# Mutations in a minibinder against LptC

The binder covered a surface of strands and adjoining loops in the C-terminal part of LptC, the LPS export ABC transporter periplasmic protein from a Saprospiraceae bacterium. This surface offered an open strand edge and a hydrophobic patch bordered by charged residues.

Target sequence: MKYLCAIIISYLFISSCTNEMTDIERIIPDSNIKIEKARNIEMIYSDSGMVRVIVKGPEMNRYTHQGESYDEFPAGLVVEFLDNYQRPKSWLEADYALRKDAESKIIVKENVVLYNKRNEKLETDELVWDEIEEELYTNKLVKITQPALGDTSIGFGFRADQEFTRFEIKKRFSGIKNIEEYTKDIK

Starting 69-residue minibinder: MKIKVIVTFEFEDDGPVDPDNLRLVQNIEYEKDGKIKRERTYRPFEESYMDLSDKEYVKIALEEIRKLQ

The predicted pose of the binder on its target:
């Protein structure tokens, strides 16, 4: 009786792993490529027991080869950045991402949007989240909208803290330039 | 003559944030034949357009106006 109950409990614990997926583990000894698939992923980043970042995505593929791994998010992801009181401060969304495990960086691509609670918005086609430095950056074209200022800026190169409270644009055009000059008459 | 140029950068048709969808847009006010003329002109974006002097923007504006004649 006791041994049967222990076996049943262990069996139920194993069956509670609810990944909806085709786990493809290659049994080809000479390839050494391992592919793990998961759906409806939620990844939680904590610092000193406090949740700081929540990453959600519909699909993730983990590729492992010769001890190195990376995660692919072919259907995109949403990242929520929290403050020290676990309140959401900024959000990052994209249609594609790659996480390189060795570098602790996520590269997001395709329809990249970063925004905060003031509806300040950055749009670009590529952005890097550095998990260690807690920074977001790109060298690509960016569009930045600040609705409270009625302002739209275009630039190349961007860097911000992950809570999107401060940012820099490397090469900026503020979107409007008014010029008055005197020139030769046009006939 | 006095020429006024308002320079903006605009994305075509709310397309993705990509240099291929970006345009140099100039709203130009100038005098011709005693009348004030206003034109809105477009050029494909080039990164060098972000570093132009006022005189260089006016040169582009004049080039675009001449195409309309």

The binder's first strand paired with the target backbone from Lys177 to Thr183. That strand and the binder's loops covered target Leu141, Ile154, Phe156 and Phe173, while its helix lay against target Ile179 and Ile186. All structures and outcomes were computed, not measured, and real binding may differ. Each candidate was built from the baseline, the best design at that point, and compared with it.

## 1. Val17→Lys

Relative to the baseline, Val17→Lys was predicted to bind worse. In this binder loop, lysine gained a salt bridge to target Glu123 and a backbone hydrogen bond to Asp125, but gave up valine's packing against target Leu141, Val142 and Lys143. The nonpolar contact was apparently worth more.

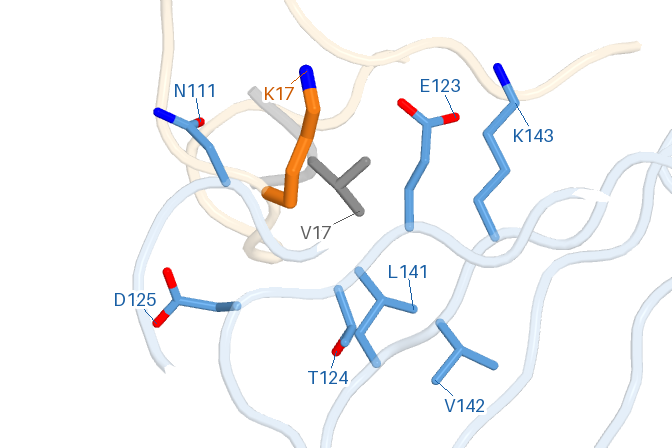
Val17→Lys near target Glu123, Asp125 and Leu141, with the old side chain gray, the new one orange and target residues blue. Only one of the repeated predictions is pictured each time, with dashes for its possible hydrogen bonds; only those that persist from model to model count as bonds in the text.

## 2. Ile6→Val and Ile60→Leu

For Ile6→Val with Ile60→Leu, the prediction was essentially unchanged binding, and neither was kept. Both side chains at strand position 6 only grazed target Ile176, Lys177 and Asn178, while helix position 60 made no lasting target contact.

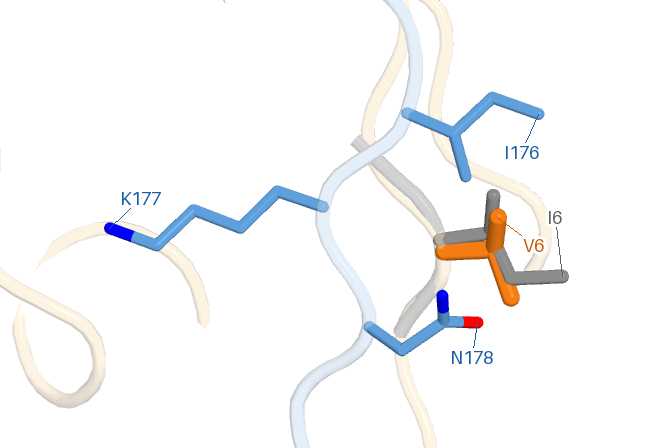
Ile6→Val beside target Ile176, Lys177 and Asn178.

## 3. Gln69→Glu

Gln69→Glu gave a looser predicted binder than the baseline. The binder's last residue had brushed target Ile186 and Lys187, and now brushed only Lys187. Elsewhere, binder Met1 lost hold of target Asp185, while binder Lys4 gained a salt bridge to target Glu180. These indirect shifts offered no clear explanation.

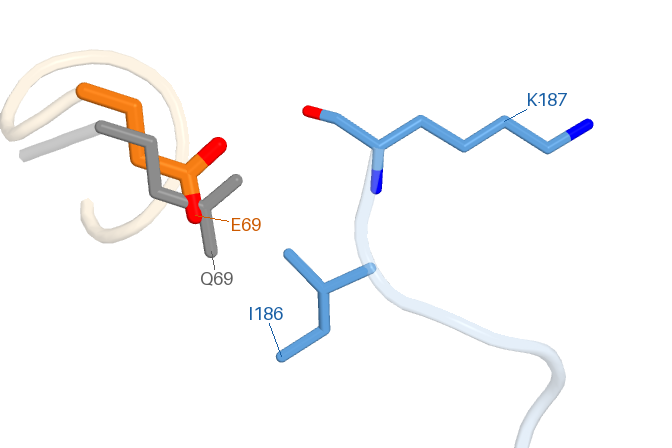
Gln69→Glu near target Ile186 and Lys187.

## 4. Val5→Arg

With Val5→Arg, the modelled association deteriorated. Valine, in the middle of the pairing strand, had shared a backbone hydrogen bond with target Ile179. The candidate could not be placed reliably on the target, so a poor fit for the long, charged side chain remained an inference.

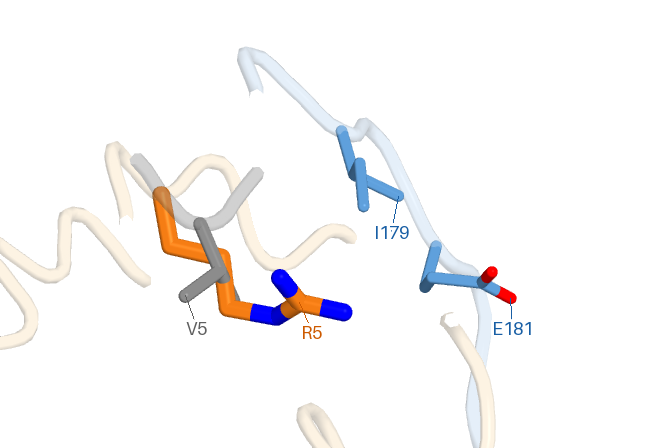
Val5→Arg with target Ile179 and Glu181.

## 5. Val5→Lys

Built from the baseline, the Val5→Lys candidate was the weaker predicted binder. Lysine kept the backbone bond and packed against target Ile179, but binder Met1, Ile3 and Glu47 lost packing against target Thr183, Glu181 and Phe156, respectively. Both substitutions at position 5 suggested that long, positive side chains suited it poorly.

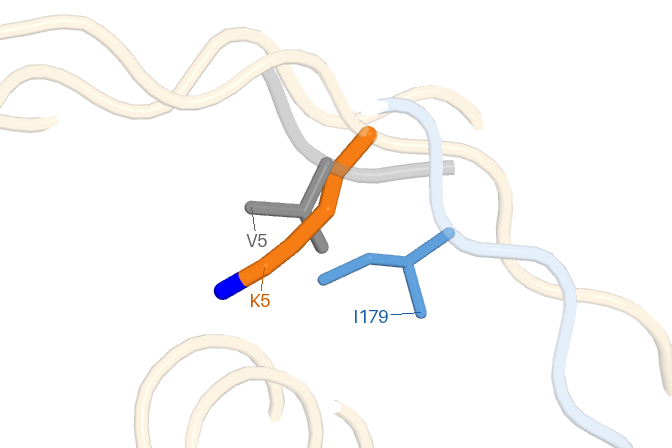
Val5→Lys beside target Ile179.

## 6. Met1→His

Met1→His was expected to bind about as well as the baseline and was not kept. At the start of the strand, histidine preserved the backbone bond to target Thr183 and contact with Ile186, but lost methionine's packing on Thr183 and its Asp185 contacts. New packing between binder Leu62 and target Asp185 may have compensated.

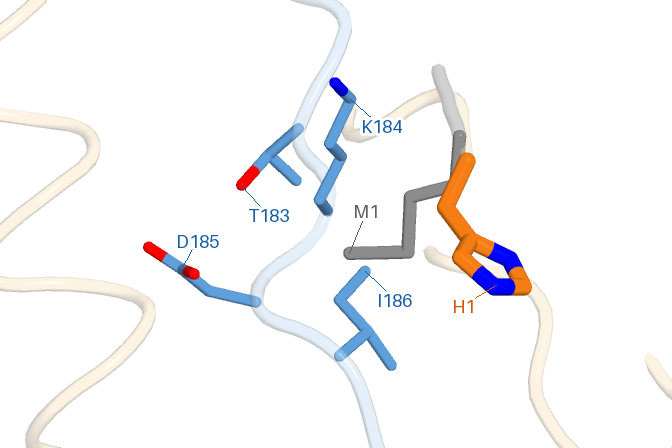
Met1→His near target Thr183, Asp185 and Ile186.

## 7. Lys2→Glu

The prediction for Lys2→Glu was reduced binding. This strand lysine had rested against target Glu180 and Tyr182, forming a salt bridge with the former. Glutamate lost those contacts and put a negative charge near Glu180, probably turning attraction into repulsion.

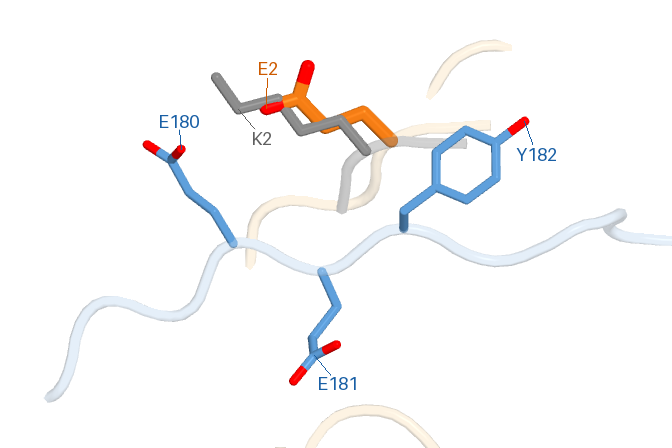
Lys2→Glu beside target Glu180 and Tyr182.

## 8. Ile6→Ser and Pro19→Glu

Ile6→Ser with Pro19→Glu gave a far tighter predicted binder, which replaced the starting design as the baseline. On the strand, serine formed a hydrogen bond to target Asn178, which isoleucine had only skimmed. In the loop, glutamate retained proline's packing against target Leu141 and Phe156.

Binder Thr8 also exchanged packing on target Ile176 for a hydrogen bond to the Gly175 backbone. Binder Glu47 gained a backbone hydrogen bond with target Lys171, and binder Met50 reached target Ile154. The added polar bonds plausibly helped, but neither mutation could be credited alone.

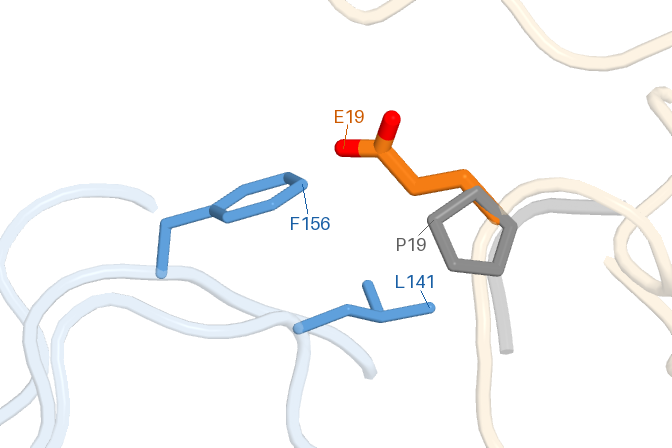
Pro19→Glu with target Leu141 and Phe156.

## 9. Thr8→Gly

With Thr8→Gly, the modelled association improved, and this candidate became the baseline. Glycine gave up the hydrogen bond to target Gly175 and made only faint contact itself. However, binder Val7 now packed against target Phe173, and binder Ile3 against target Thr183. Removing the side chain may have let the strand settle closer.

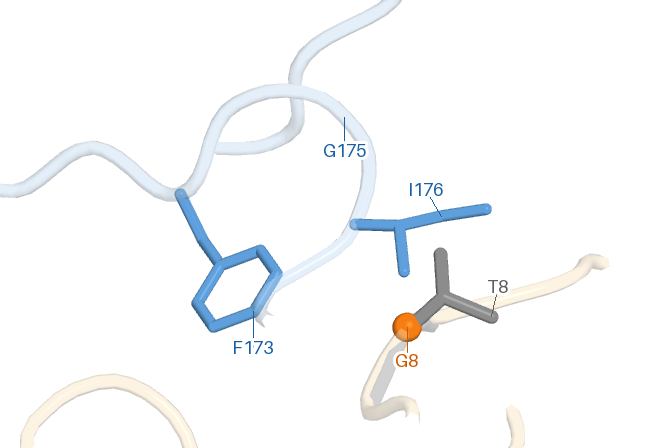
Thr8→Gly near target Phe173, Gly175 and Ile176.

## 10. Ile3→Thr and Leu62→Glu

The candidate carrying Ile3→Thr and Leu62→Glu was computed to bind more weakly than the new baseline. Threonine kept the strand pairing but traded packing on target Glu181 and Thr183 for a hydrogen bond to Thr183. On the helix, glutamate scarcely reached target Thr183 and Ile186, where leucine had packed. Either loss of nonpolar contact could have been responsible.

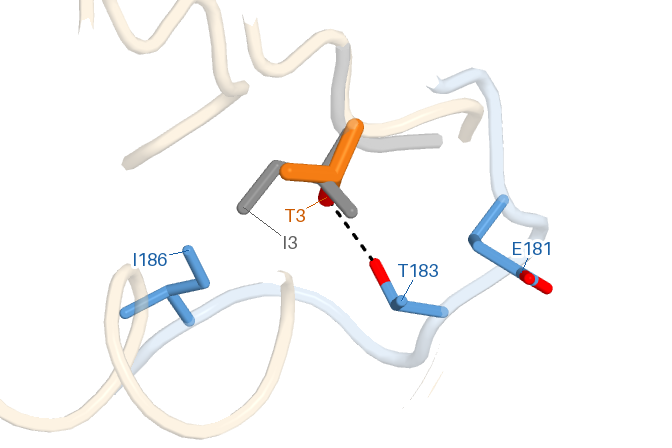
Ile3→Thr with target Glu181, Thr183 and Ile186.

## 11. Lys32→Pro

Relative to the baseline, Lys32→Pro was predicted to bind about the same and was not kept. This second-strand lysine had only grazed target Lys187, and proline made no steady contact. Some packing disappeared elsewhere, including that of binder Val7 on target Phe173, without evident cost.

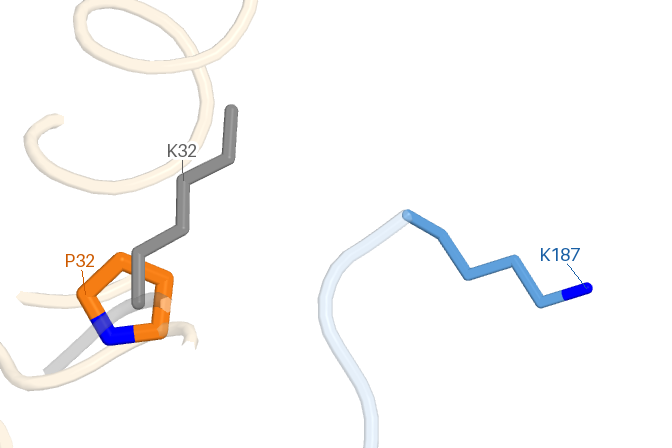
Lys32→Pro near target Lys187.

## 12. Gly8→Ala and Phe9→Met

For Gly8→Ala with Phe9→Met, the prediction was sharply reduced binding. On the first strand, alanine touched the target only lightly, and methionine still packed against target Ile154 and Phe173. Binder Glu47 lost its backbone bond with target Lys171. These modest changes did not explain so large a drop, though crowding at position 8 or loss of the aromatic ring might.

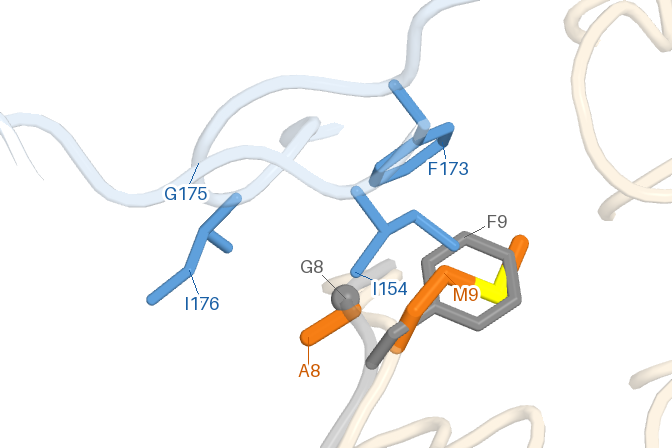
Gly8→Ala and Phe9→Met near target Ile154, Phe173 and Gly175.

## 13. Met1→Thr and Phe9→Ile

Met1→Thr with Phe9→Ile produced a far looser predicted binder. Threonine kept only the backbone bond to target Thr183, losing methionine's packing there and its contacts with Asp185 and Ile186. Isoleucine still met target Ile154 and Phe173, though a branched side chain may have filled the site less well than a flat ring. The two effects could not be separated.

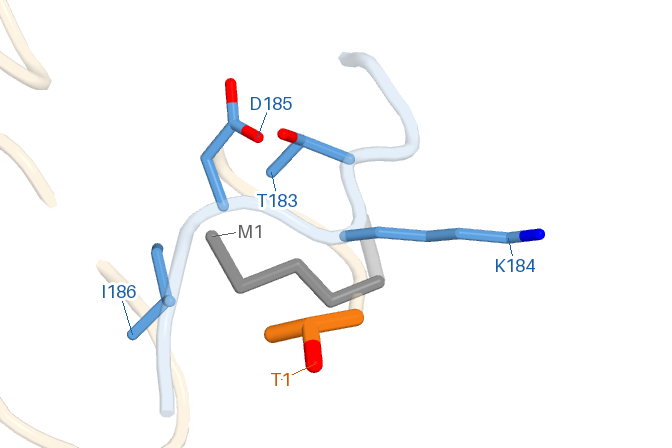
Met1→Thr beside target Thr183, Asp185 and Ile186.

## 14. Glu47→Val and Asp54→Leu

With Glu47→Val and Asp54→Leu, the modelled association deteriorated greatly. The loop glutamate had packed against target Phe156 and held Lys171 through a salt bridge and a backbone hydrogen bond; valine did none of this. On the helix, leucine kept contact with target Ile179 but lost aspartate's salt bridge to Lys177. Losing these charge pairs probably outweighed any relief of repulsion near target Glu181.

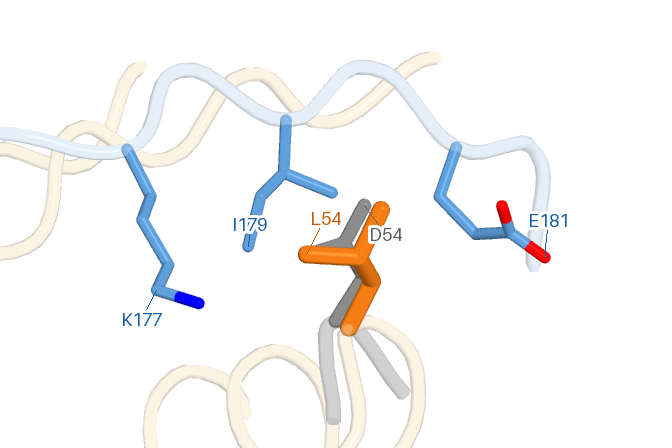
Asp54→Leu with target Lys177, Ile179 and Glu181.

## 15. Tyr30→Arg

Built from the baseline, the Tyr30→Arg candidate was by far the weaker predicted binder. The second-strand tyrosine had packed against target Ile186, which arginine hardly reached, and binder Met1 lost packing on target Asp185. An aromatic ring likely covered the isoleucine better than a flexible, charged chain.

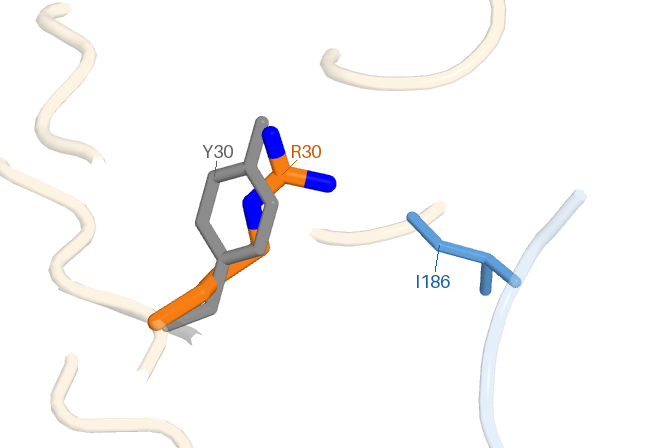
Tyr30→Arg beside target Ile186.

## 16. Phe9→Gln and Asp18→Gln

Phe9→Gln with Asp18→Gln was expected to bind far worse than the baseline. Binder Gln9 kept contact with target Phe173 but lost Ile154, as did binder Leu22. In the loop, Gln18 packed against target Asp125, whereas aspartate had only brushed Leu141. A polar group in the hydrophobic patch was a plausible cause, although it was not tested alone.

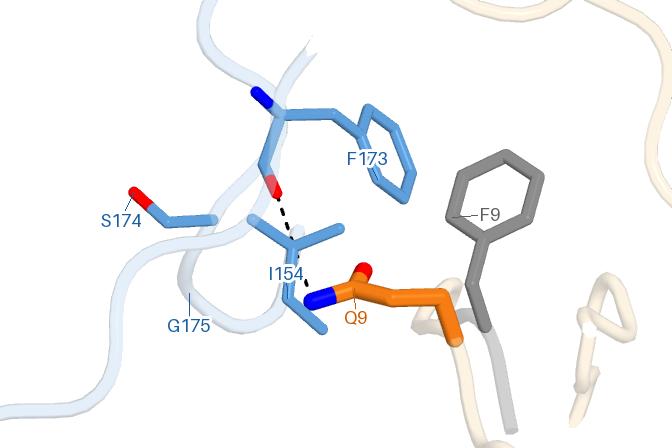
Phe9→Gln near target Ile154 and Phe173.

## 17. Met1→Ile and Ile3→Trp

The prediction for Met1→Ile with Ile3→Trp was greatly reduced binding. Both kept their strand pairing, but isoleucine lost methionine's packing on target Thr183 and its Asp185 contacts. Tryptophan extended to target Ile186 while binder Tyr30 lost that contact, suggesting that the bulky ring displaced a useful neighbour.

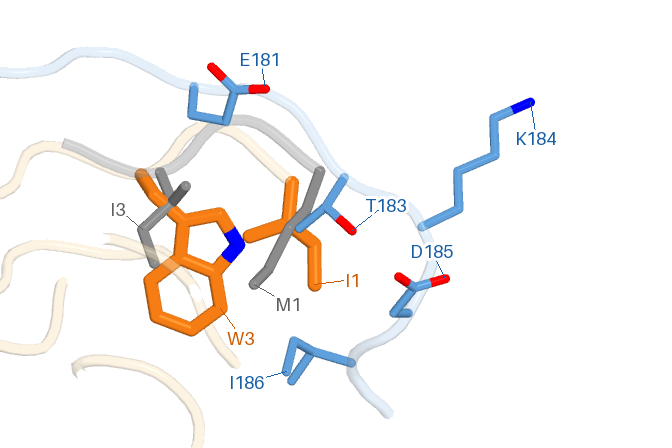
Met1→Ile and Ile3→Trp with target Glu181, Thr183, Asp185 and Ile186.

## 18. Phe9→Ser and Val17→Lys

Phe9→Ser with Val17→Lys gave a far looser predicted binder, with no dependable placement on the target. Phenylalanine had covered target Ile154 and Phe173, and valine had lain against target Glu123, Thr124, Val142 and Lys143. Val17→Lys had been unfavorable alone in the starting design, and removing the ring probably compounded the loss.

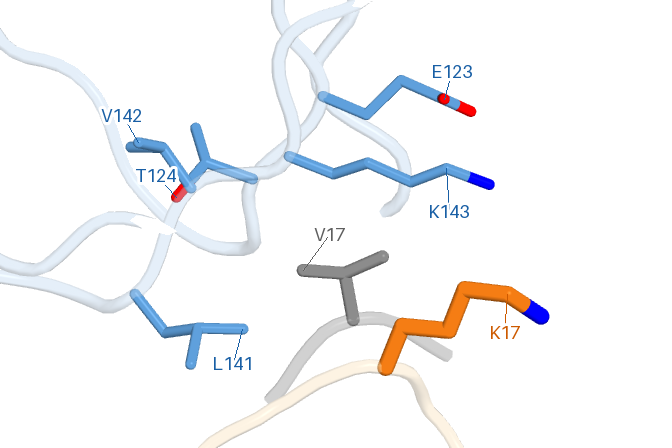
Val17→Lys near target Glu123, Thr124, Val142 and Lys143.

## Final design and interface preferences

The best design was candidate 9, which carried Ile6→Ser, Thr8→Gly and Pro19→Glu. It was predicted to bind far better than the starting design, with a confidently modelled interface.

Final sequence: MKIKVSVGFEFEDDGPVDEDNLRLVQNIEYEKDGKIKRERTYRPFEESYMDLSDKEYVKIALEEIRKLQ

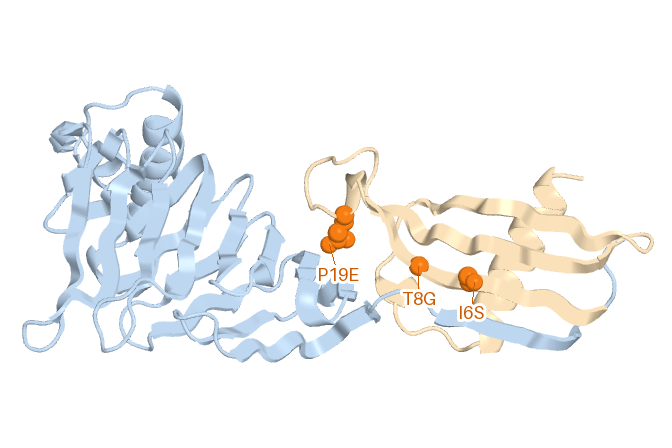
The final complex, with the target pale blue, the binder pale orange and side chains that differ from the start as orange spheres.

The predictions favored a binder strand that paired with the target's edge through positions 1, 3, 5 and 7, with compact hydrophobic residues at 3 and 5 and glycine at 8. Serine at 6, facing target Asn178, was favored together with glutamate at 19. Nonpolar packing appeared to rest on binder Phe9 against target Ile154 and Phe173, binder Val17 against target Val142 and Lys143, and binder Tyr30 and Leu62 against target Ile186. Complementary charges completed the interface, with binder Lys2, Glu47 and Asp54 facing target Glu180, Lys171 and Lys177, respectively.

The predictions argued against long positive side chains at binder positions 5, 17 and 30, and against glutamate at 2 or 69. On the less direct evidence of paired mutations, they also disfavored replacing Phe9, making position 3 polar or bulky, charging position 62, and removing the acids at 47 and 54.